# Substitutions in a minibinder against a DUF4298 domain protein

The target is a DUF4298 domain-containing protein from Actinomyces urogenitalis, or possibly one domain of it. Its site is mostly helical. It combines acidic residues (Asp48, Glu56, Glu73, Asp74, Glu91) with aromatic ones (Tyr47, Trp51, Tyr77) and aliphatic ones (Leu40, Val44, Ile80, Leu84, Val87).

Target sequence: MDAGTQARLSHFQALYARVERDNAELSAILEALPRMQERLAELVGYYDTQWSTDHEEIDSFPSGEGSYSILSEDAIYNEIHSRLSLVQEMEHTCREILSQE

Starting binder sequence: DEEAEAMIREFEADIGKMLAEVPEELRPEGEEILRELMEKRRKEIEKALSSIAAGKDVKKAKRDLRRVLMIVKAELFTKLHQLEDEARRQ

Structure prediction before any mutation:
């Protein structure tokens, strides 16, 4: 096999492996989405029904494993906003991909 | 109040985008869903806006307005998705 053919096949072999990993990552996200949605829905329910009272009546609560306390002004709001934006961008991107022909 | 007006403008833009992405044949049903969600929250929104206009507890009222508008957006997104899924299965 000449050096030019070797280099070309090596490039596409590596590219194939990269695409294979990309597909595995996408599959993992798709499997996780139902559980991610369940957790968000529970947090939204808390934000809707109890958070305002807790924010007003409780001085502080530790962040624990999260970046911020849920009693902070923006912590829950920012995560809800981020999820809506992410899902809208995913939908838009998927529509663009599928409409390319 | 400039901040409250900006929240409402942003909200209206966001829900307008969501409704525009719904297939045109389903859009009247999507608009009815929005109307129902807004009616469910109407008193909360009116209370917050009234407090802001009166200059009473403005910080809390703006926080309440921001929270309620985000909840409506999240509920609308979920219900529009359900509407589209139901239509596709038929």
């Amino acid at each position: 096999m000449d050096a030019g053919t070797q280099a070309r096949l090596s490039h596409f072999q590596a590219l194939y492996a990269r695409v294979e990993r990309d597909n595995a990552e996408l599959s993992a996200i798709l499997e996780a989405l139902p559980r991610m949605q369940e957790r968000l829905a529970e947090l939204v329910g808390y934000y809707d029904t109890q958070w305002s009272t807790d924010h007003e009546e409780i001085d502080s609560f530790p962040s624990g494993e999260g970046s911020y306390s849920i009693l902070s002004e923006d912590a829950i709001y920012n995560e809800i906003h981020s999820r809506l934006s992410l899902v809208q961008e995913m939908e838009h991107t998927c529509r663009e991909i599928l409409s390319q022909e | 109040d400039e901040e409250a007006e900006a929240m409402i403008r942003e909200f209206e833009a966001d829900i307008g985008k969501m409704l525009a992405e719904v297939p045109e044949e389903l859009r009247p049903e999507g608009e009815e869903i929005l109307r129902e969600l807004m009616e469910k929250r109407r008193k909360e929104i009116e209370k917050a806006l009234s407090s802001i206009a009166a200059g009473k507890d403005v910080k809390k009222a703006k926080r309440d307005l921001r929270r309620v508008l985000m909840i409506v957006k999240a509920e609308l997104f979920t219900k529009l998705h359900q509407l589209e899924d139901e239509a596709r299965r038929q």

The 90-residue binder meets the site mainly through its third helix. Each step makes substitutions in the incumbent, the best binder so far, and is compared with it. All structures and outcomes here are computed, and none has been checked by experiment.

## Step 1

The first variant is p.Arg63Met + p.Arg67Tyr + p.Phe77Asp. Binder Arg63 lies against target Trp51 and His55 and forms a salt bridge with Glu73. Binder Arg67 rests on target Tyr47 and Trp51 and hydrogen-bonds to the Asp48 backbone, while binder Phe77 covers target Leu84 and Val87.

Predicted affinity is far lower, and no reliable complex emerges. Removing two cations from an acidic site while placing a carboxylate against hydrophobic residues probably costs too much.

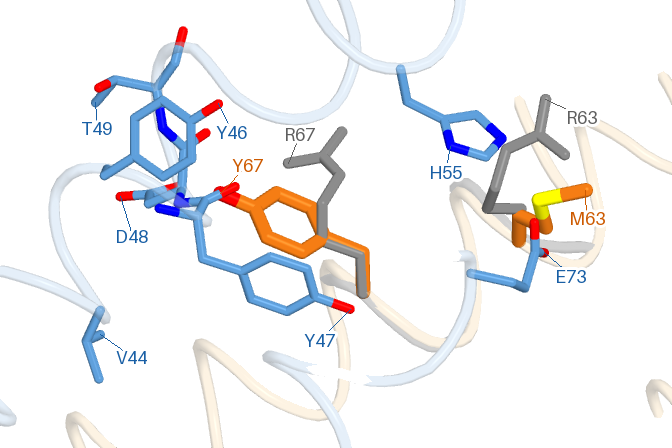
Binder p.Arg63Met + p.Arg67Tyr overlaid on the incumbent's pose near target Tyr47, Asp48, His55 and Glu73, with old side chains gray, new ones orange and target residues blue. Each close-up shows one of several predicted models, with close polar atoms joined by dashes; a bond that most other predictions lack is treated as absent in the text.

## Step 2

In p.Arg66His + p.Ile71Lys, the outgoing arginine pairs with target Asp74 and leans on Tyr77. The isoleucine sits against target Asp48.

The variant underperforms badly in silico and cannot be placed with confidence. Histidine is shorter than arginine and mostly uncharged, so the salt bridge is probably lost. Lysine may fit poorly despite the neighboring acid.

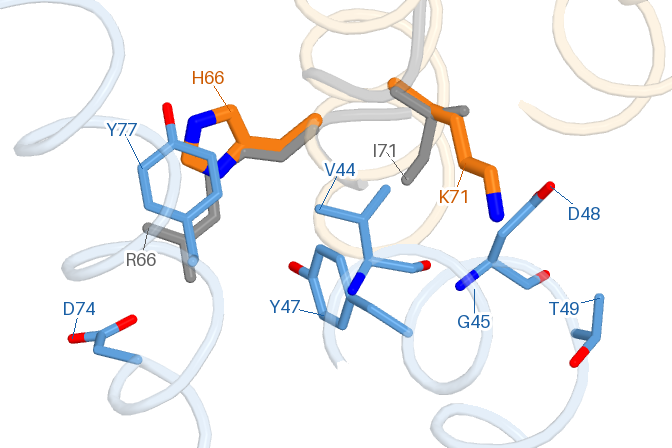
Binder p.Arg66His + p.Ile71Lys overlaid on the incumbent's pose near target Asp48, Asp74 and Tyr77.

## Step 3

The combination p.Arg41Tyr + p.Glu75Lys + p.Phe77Arg alters two neighbors of target Asp48: binder Arg41, its salt-bridge partner on helix 2, and the like-charged binder Glu75. It also replaces the ring covering target Leu84 and Val87.

This is computed to be strongly unfavorable, with no dependable binding geometry. Any relief of repulsion may be outweighed by the lost ion pair and the charge on a hydrophobic patch.

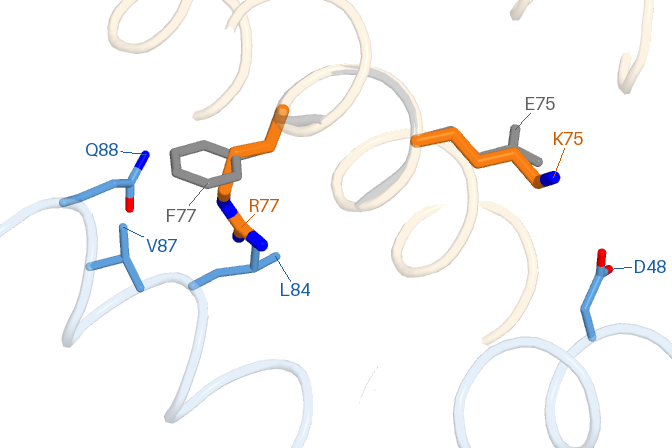
Binder p.Glu75Lys + p.Phe77Arg overlaid on the incumbent's pose near target Asp48, Leu84 and Val87.

## Step 4

The pair p.Arg67Asn + p.Ile71Tyr replaces the arginine on target Tyr47 and Trp51 and the isoleucine beside target Asp48.

The variant comes out behind in the prediction. Binder Asn67 hydrogen-bonds to target Tyr47 but misses Trp51, and binder Tyr71 hydrogen-bonds to target Asp48. Contacts appear farther along the helix, including a salt bridge from binder Glu84 to target Arg95, while binder Arg41 loses target Asp48 and binder Arg63 loses target His55. The binder seems to shift, giving up more than it gains.

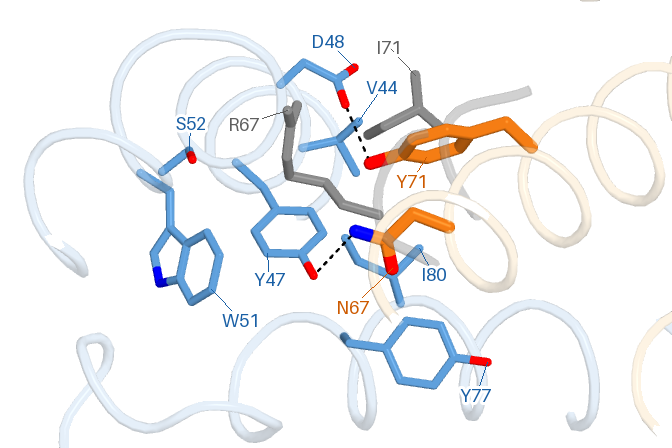
Binder p.Arg67Asn + p.Ile71Tyr with target Tyr47, Asp48 and Trp51.

## Step 5

Next comes p.Arg63Phe + p.Lys73Arg + p.Glu75Leu. Binder Arg63 contacts target Trp51, His55 and Glu73, binder Lys73 grazes target Leu84, and binder Glu75 lies near target Asp48.

The set is predicted to be neutral, and the incumbent stays. Binder Phe63 still meets target Trp51 and Glu73, without a salt bridge, and binder Arg73 remains peripheral. Binder Leu75 reaches target Val44. New hydrogen bonds link binder Arg67 to the target Tyr47 backbone and binder Thr78 to target Gln37. These gains and reduced repulsion may offset the missing ion pair.

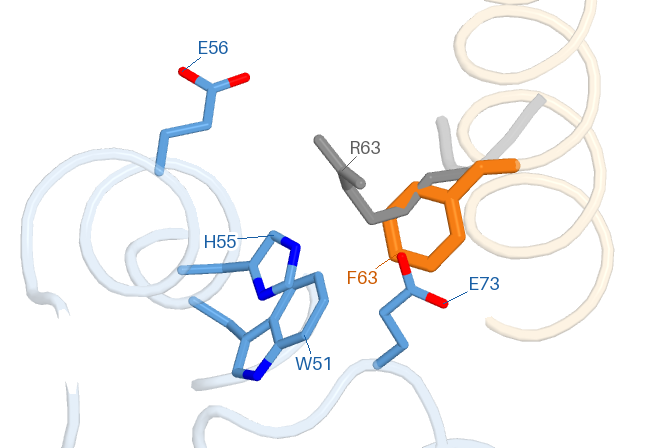
Binder p.Arg63Phe with target Trp51, His55, Glu56 and Glu73.

## Step 6

In p.Arg63His + p.Arg66Met + p.Glu84Arg, the outgoing arginines pair with target Glu73 and Asp74, respectively. The glutamate has no stable partner on the target.

Predicted affinity is lower. Binder His63 touches target Trp51 and hydrogen-bonds to the Glu73 backbone, and binder Met66 keeps only target Tyr77. Binder Arg84 pairs with target Glu91 but also approaches the like-charged Arg95. That mixed gain probably cannot repay both lost salt bridges.

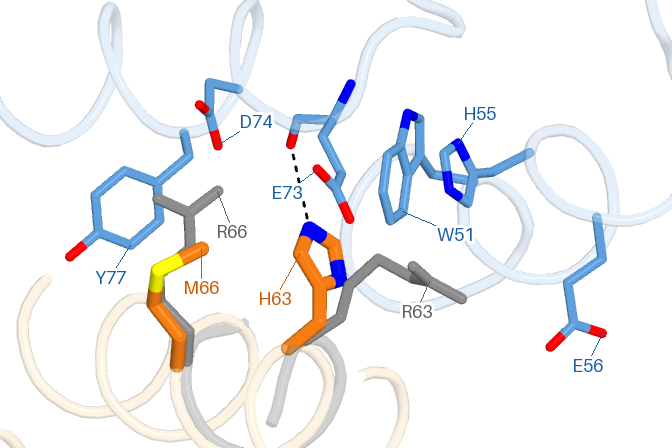
Binder p.Arg63His + p.Arg66Met with target Trp51, Glu73, Asp74 and Tyr77.

## Step 7

The variant p.Asp64Leu + p.Arg66Lys changes an aspartate that brushes target Ser52 and the arginine that engages target Asp74 and Tyr77.

It underperforms in silico. Binder Lys66 preserves both of arginine's interactions, whereas binder Leu64 finds no lasting contact. Losing a polar group near target Ser52 may be the cost, although the contacts explain little here.

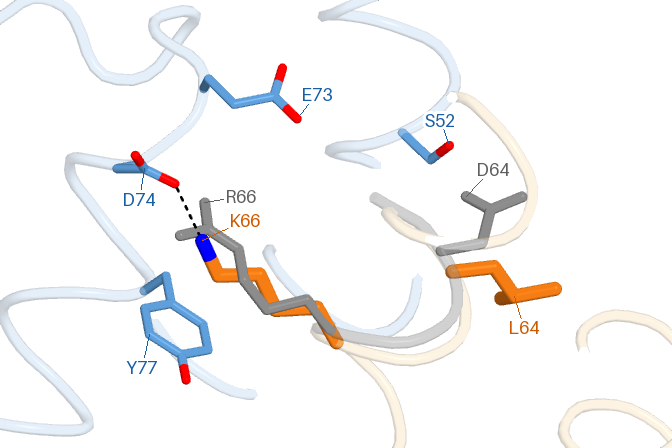
Binder p.Asp64Leu + p.Arg66Lys with target Ser52, Asp74 and Tyr77.

## Step 8

With p.Arg66Lys + p.Arg67Leu, adjacent arginines change. The first contacts target Asp74 and Tyr77, and the second target Tyr47, Trp51 and the Asp48 backbone.

The pair is predicted to be highly deleterious and yields no trustworthy complex. Since lysine held its contacts in step 7, suspicion falls on leucine, which lacks arginine's reach and hydrogen-bond donors.

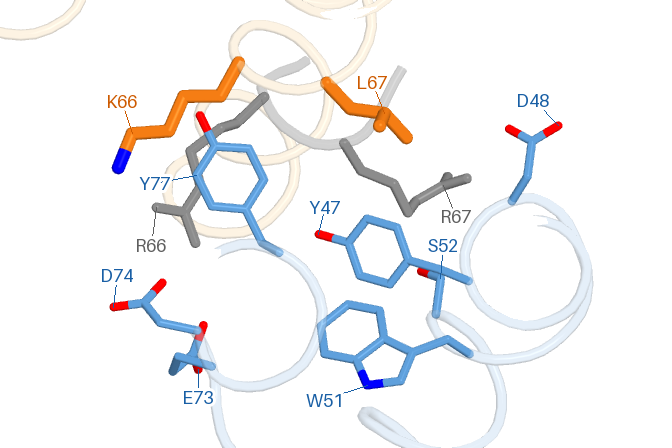
Binder p.Arg66Lys + p.Arg67Leu with target Tyr47, Trp51, Asp74 and Tyr77.

## Step 9

The substitutions p.Glu21Asp + p.Arg66Lys affect a helix 1 glutamate near the like-charged target Glu91 and the arginine paired with target Asp74.

Predicted affinity is essentially unchanged, so the incumbent is kept. Binder Asp21 makes no persistent contact, and binder Glu75 no longer approaches target Asp48. Binder Lys66 again holds target Asp74 and Tyr77, suggesting that either long cation can serve here.

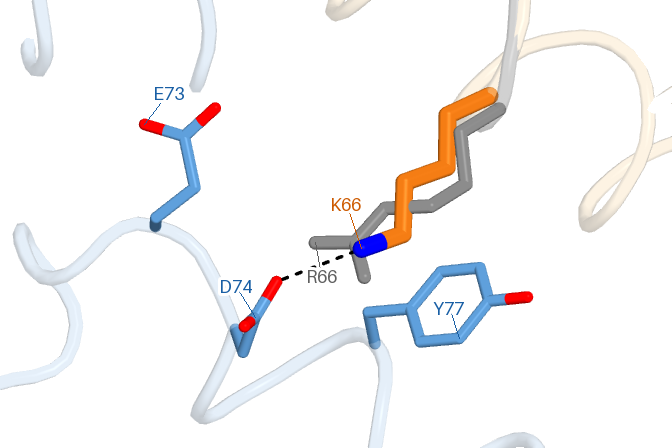
Binder p.Arg66Lys with target Glu73, Asp74 and Tyr77.

## Step 10

All of p.Arg41Ser + p.Arg67Leu + p.Glu75Tyr surround target Asp48. Binder Arg41 pairs with its side chain, binder Arg67 bonds to its backbone while resting on target Tyr47 and Trp51, and binder Glu75 brings a like charge close.

The variant comes out far behind in the prediction, its placement unresolved. Removing both arginines plausibly strips this region of its polar anchors.

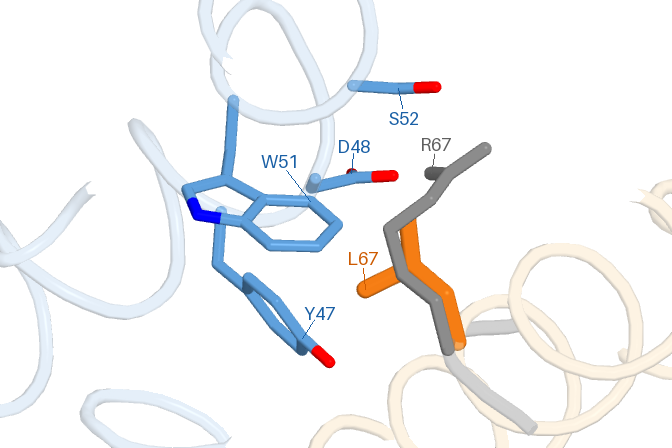
Binder p.Arg67Leu overlaid on the incumbent's pose near target Tyr47, Asp48 and Trp51.

## Step 11

In p.Arg63Lys + p.Arg67Met, both outgoing arginines lie against target Trp51. The first also pairs with target Glu73, and the second bonds to the target Asp48 backbone.

The change is computed to be very unfavorable, and the binding mode is uncertain. Both replacements are long, but neither has a flat guanidinium group, which may be what suits these aromatic surroundings.

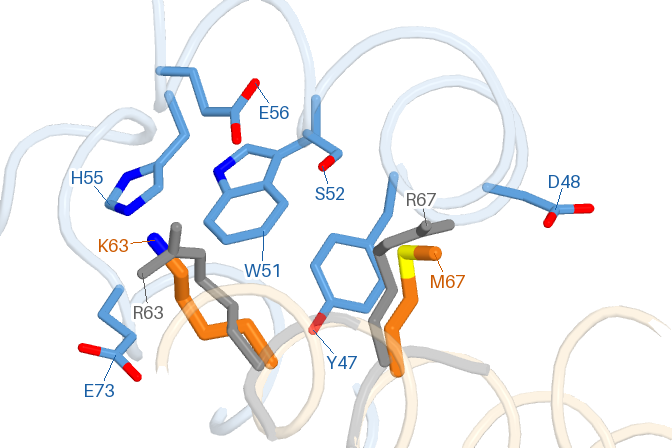
Binder p.Arg63Lys + p.Arg67Met with target Tyr47, Trp51 and Glu73.

## Step 12

The set p.Glu21Lys + p.Arg66Ala + p.Phe77Pro replaces the glutamate near target Glu91, the arginine paired with target Asp74, and the ring on target Leu84 and Val87.

Predicted affinity is much lower, with no credible docked structure. Alanine cannot form the salt bridge and proline probably distorts helix 3, which could mask any benefit of the charge reversal.

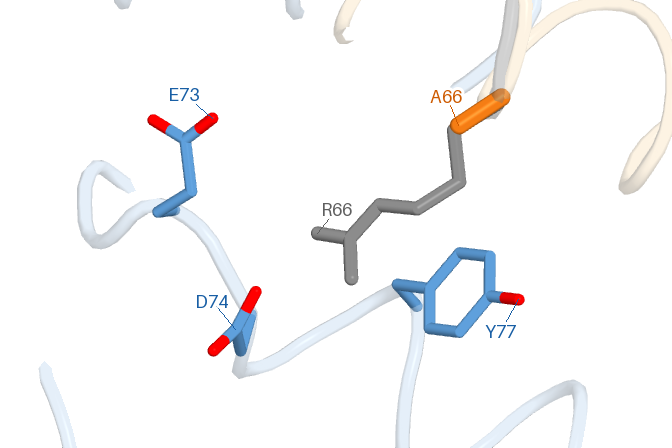
Binder p.Arg66Ala overlaid on the incumbent's pose near target Glu73, Asp74 and Tyr77.

## Step 13

Here p.Glu21Gln + p.Arg63His neutralizes the acid near target Glu91 and replaces the arginine spanning target Trp51, His55 and Glu73.

The pair is predicted to be deleterious. Binder Gln21 settles against target Glu91. Binder His63 hydrogen-bonds to target Glu73 but loses Trp51 and His55. Giving up both the salt bridge and the aromatic contacts is the likely cost.

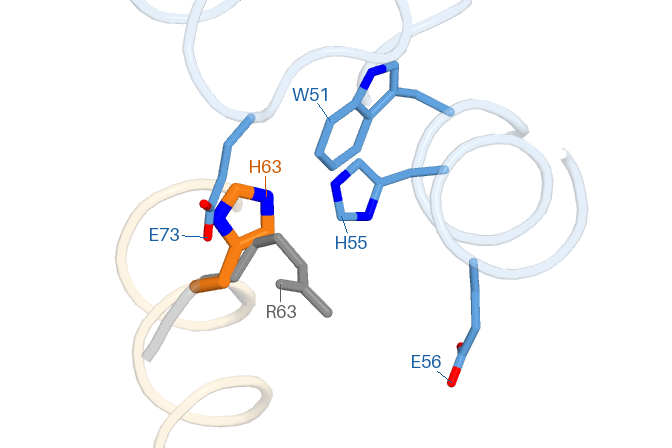
Binder p.Arg63His with target Trp51, His55 and Glu73.

## Step 14

The variant p.Arg66Lys + p.Phe77Leu changes the arginine on target Asp74 and Tyr77 and the phenylalanine on target Leu84 and Val87.

It performs on a par with the incumbent in silico and is not adopted. Binder Lys66 keeps both partners. Binder Leu77 retains target Leu84 and trades Val87 for Gln88, while binder Ala74 also reaches target Leu84. A sizable hydrophobic side chain seems sufficient at binder position 77, even without a ring.

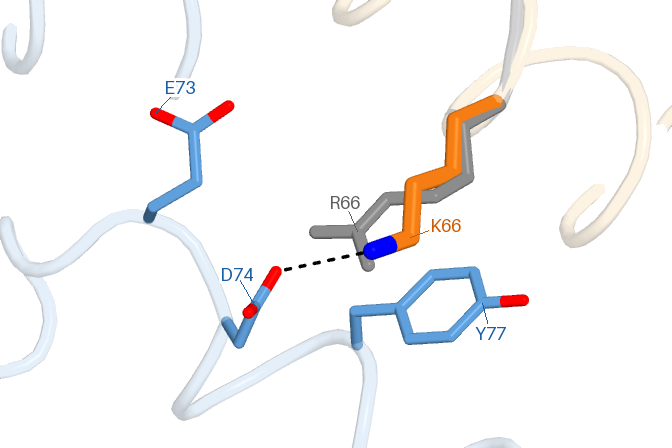
Binder p.Arg66Lys with target Glu73, Asp74 and Tyr77.

## Step 15

In p.Ile71Arg + p.Glu75Asp + p.Phe77Ala, the outgoing isoleucine and glutamate both neighbor target Asp48. The phenylalanine covers target Leu84 and Val87.

This variant comes out far behind in the prediction, without a well-defined complex. Alanine probably leaves the hydrophobic patch uncovered, and arginine, like lysine earlier, may be too long for binder position 71.

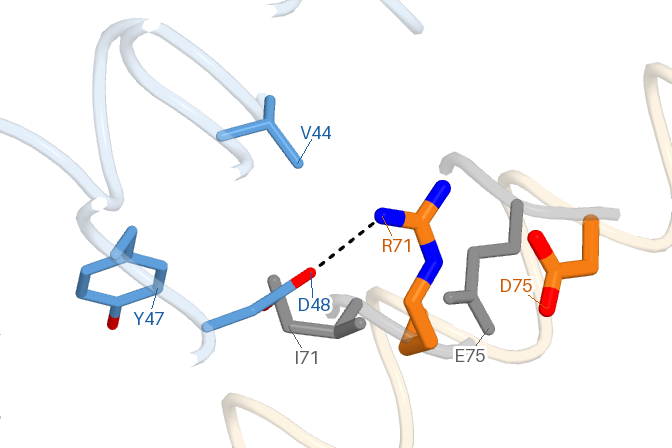
Binder p.Ile71Arg + p.Glu75Asp overlaid on the incumbent's pose near target Val44, Tyr47 and Asp48.

## Step 16

The combination p.Lys17Ser + p.Lys43Pro + p.Ile71Val replaces two lysines, on helices 1 and 2, that make no sustained target contact, along with the isoleucine against target Asp48.

Predicted affinity is higher, and all three substitutions pass into the new incumbent. Binder Ser17 and Pro43 stay off the interface, while binder Val71 still meets target Asp48. That acid gains a salt bridge from binder Arg67, although binder Glu44 also draws near it. The smaller valine may allow a closer fit, or the proline may reshape helix 2, but their contributions cannot be separated.

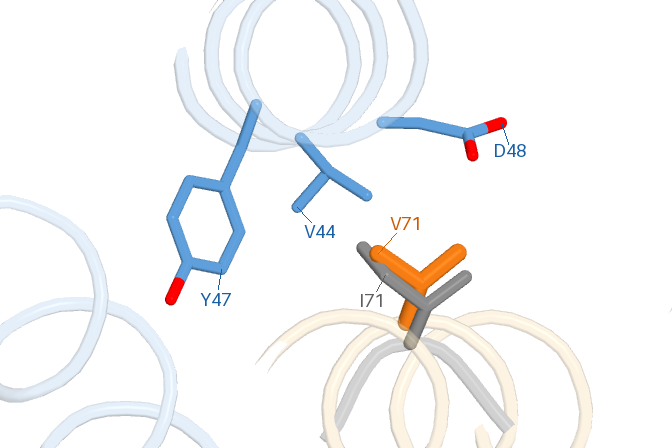
Binder p.Ile71Val with target Val44, Tyr47 and Asp48.

## Step 17

The pair p.Arg41Lys + p.Ala74Phe changes the helix 2 arginine paired with target Asp48 and a helix 3 alanine that touches target Val44.

The variant outperforms the incumbent in silico, and both substitutions are kept. Binder Lys41 maintains its salt bridge to target Asp48, though binder Arg67 loses its own. Binder Phe74 spreads across target Leu40, Ala41, Val44 and Ile80. Burying this hydrophobic surface is the likeliest source of the gain, although neither substitution is tested alone.

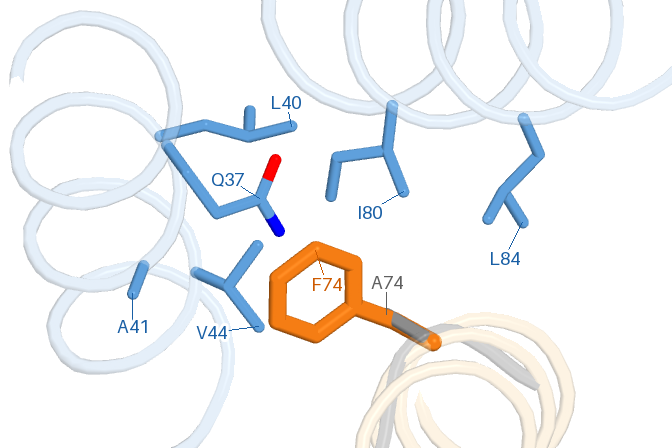
Binder p.Ala74Phe with target Leu40, Ala41, Val44 and Ile80.

## The resulting design

The best design overall carries p.Lys17Ser + p.Arg41Lys + p.Lys43Pro + p.Ile71Val + p.Ala74Phe. Its predicted affinity is far higher than that of the starting binder, and its interface is modelled with confidence.

Final binder sequence: DEEAEAMIREFEADIGSMLAEVPEELRPEGEEILRELMEKKRPEIEKALSSIAAGKDVKKAKRDLRRVLMVVKFELFTKLHQLEDEARRQ

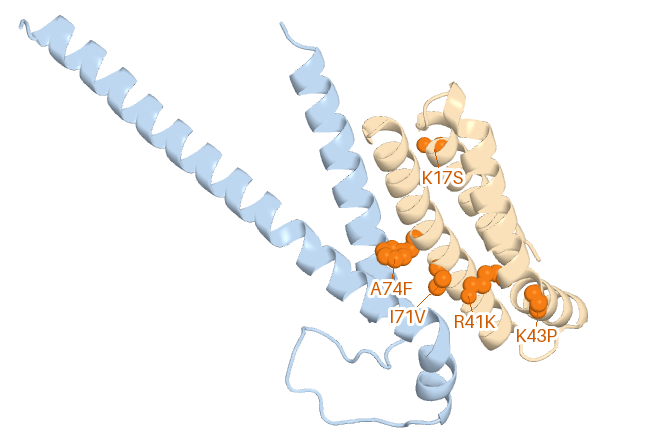
The whole final complex, with the target pale blue, the binder pale orange and side chains that differ from the start as orange spheres.

## What the predictions favor at this site

The predictions favor a helix that presents long cations to the target's acidic and aromatic residues, followed by hydrophobic side chains. Binder Arg67, on target Tyr47, Trp51 and the Asp48 backbone, appears least replaceable, since every variant lacking it falls behind. Binder positions 41 and 66 suit arginine or lysine, facing target Asp48 and Asp74, respectively. Binder Arg63 reaches target Trp51, His55, Glu56 and Glu73 in the best design; phenylalanine is tolerated there alongside other changes, whereas both histidine variants lose ground. Binder Lys60 and Asp64 add polar contacts with target Glu56 and Ser52.

On the hydrophobic side, the models favor binder Phe74 over target Leu40, Ala41, Val44 and Ile80, and phenylalanine or leucine at binder position 77 over target Leu84. Binder Met70, never varied, rests on target Tyr77, Ile80 and His81. Binder position 71 appears to suit a compact branched residue such as valine.

Although each is seen only in combination, the changes to avoid in these predictions are loss of the cation at binder position 41 or 66, loss of Arg67, a long or bulky residue at position 71, and a charged residue, alanine or proline at position 77.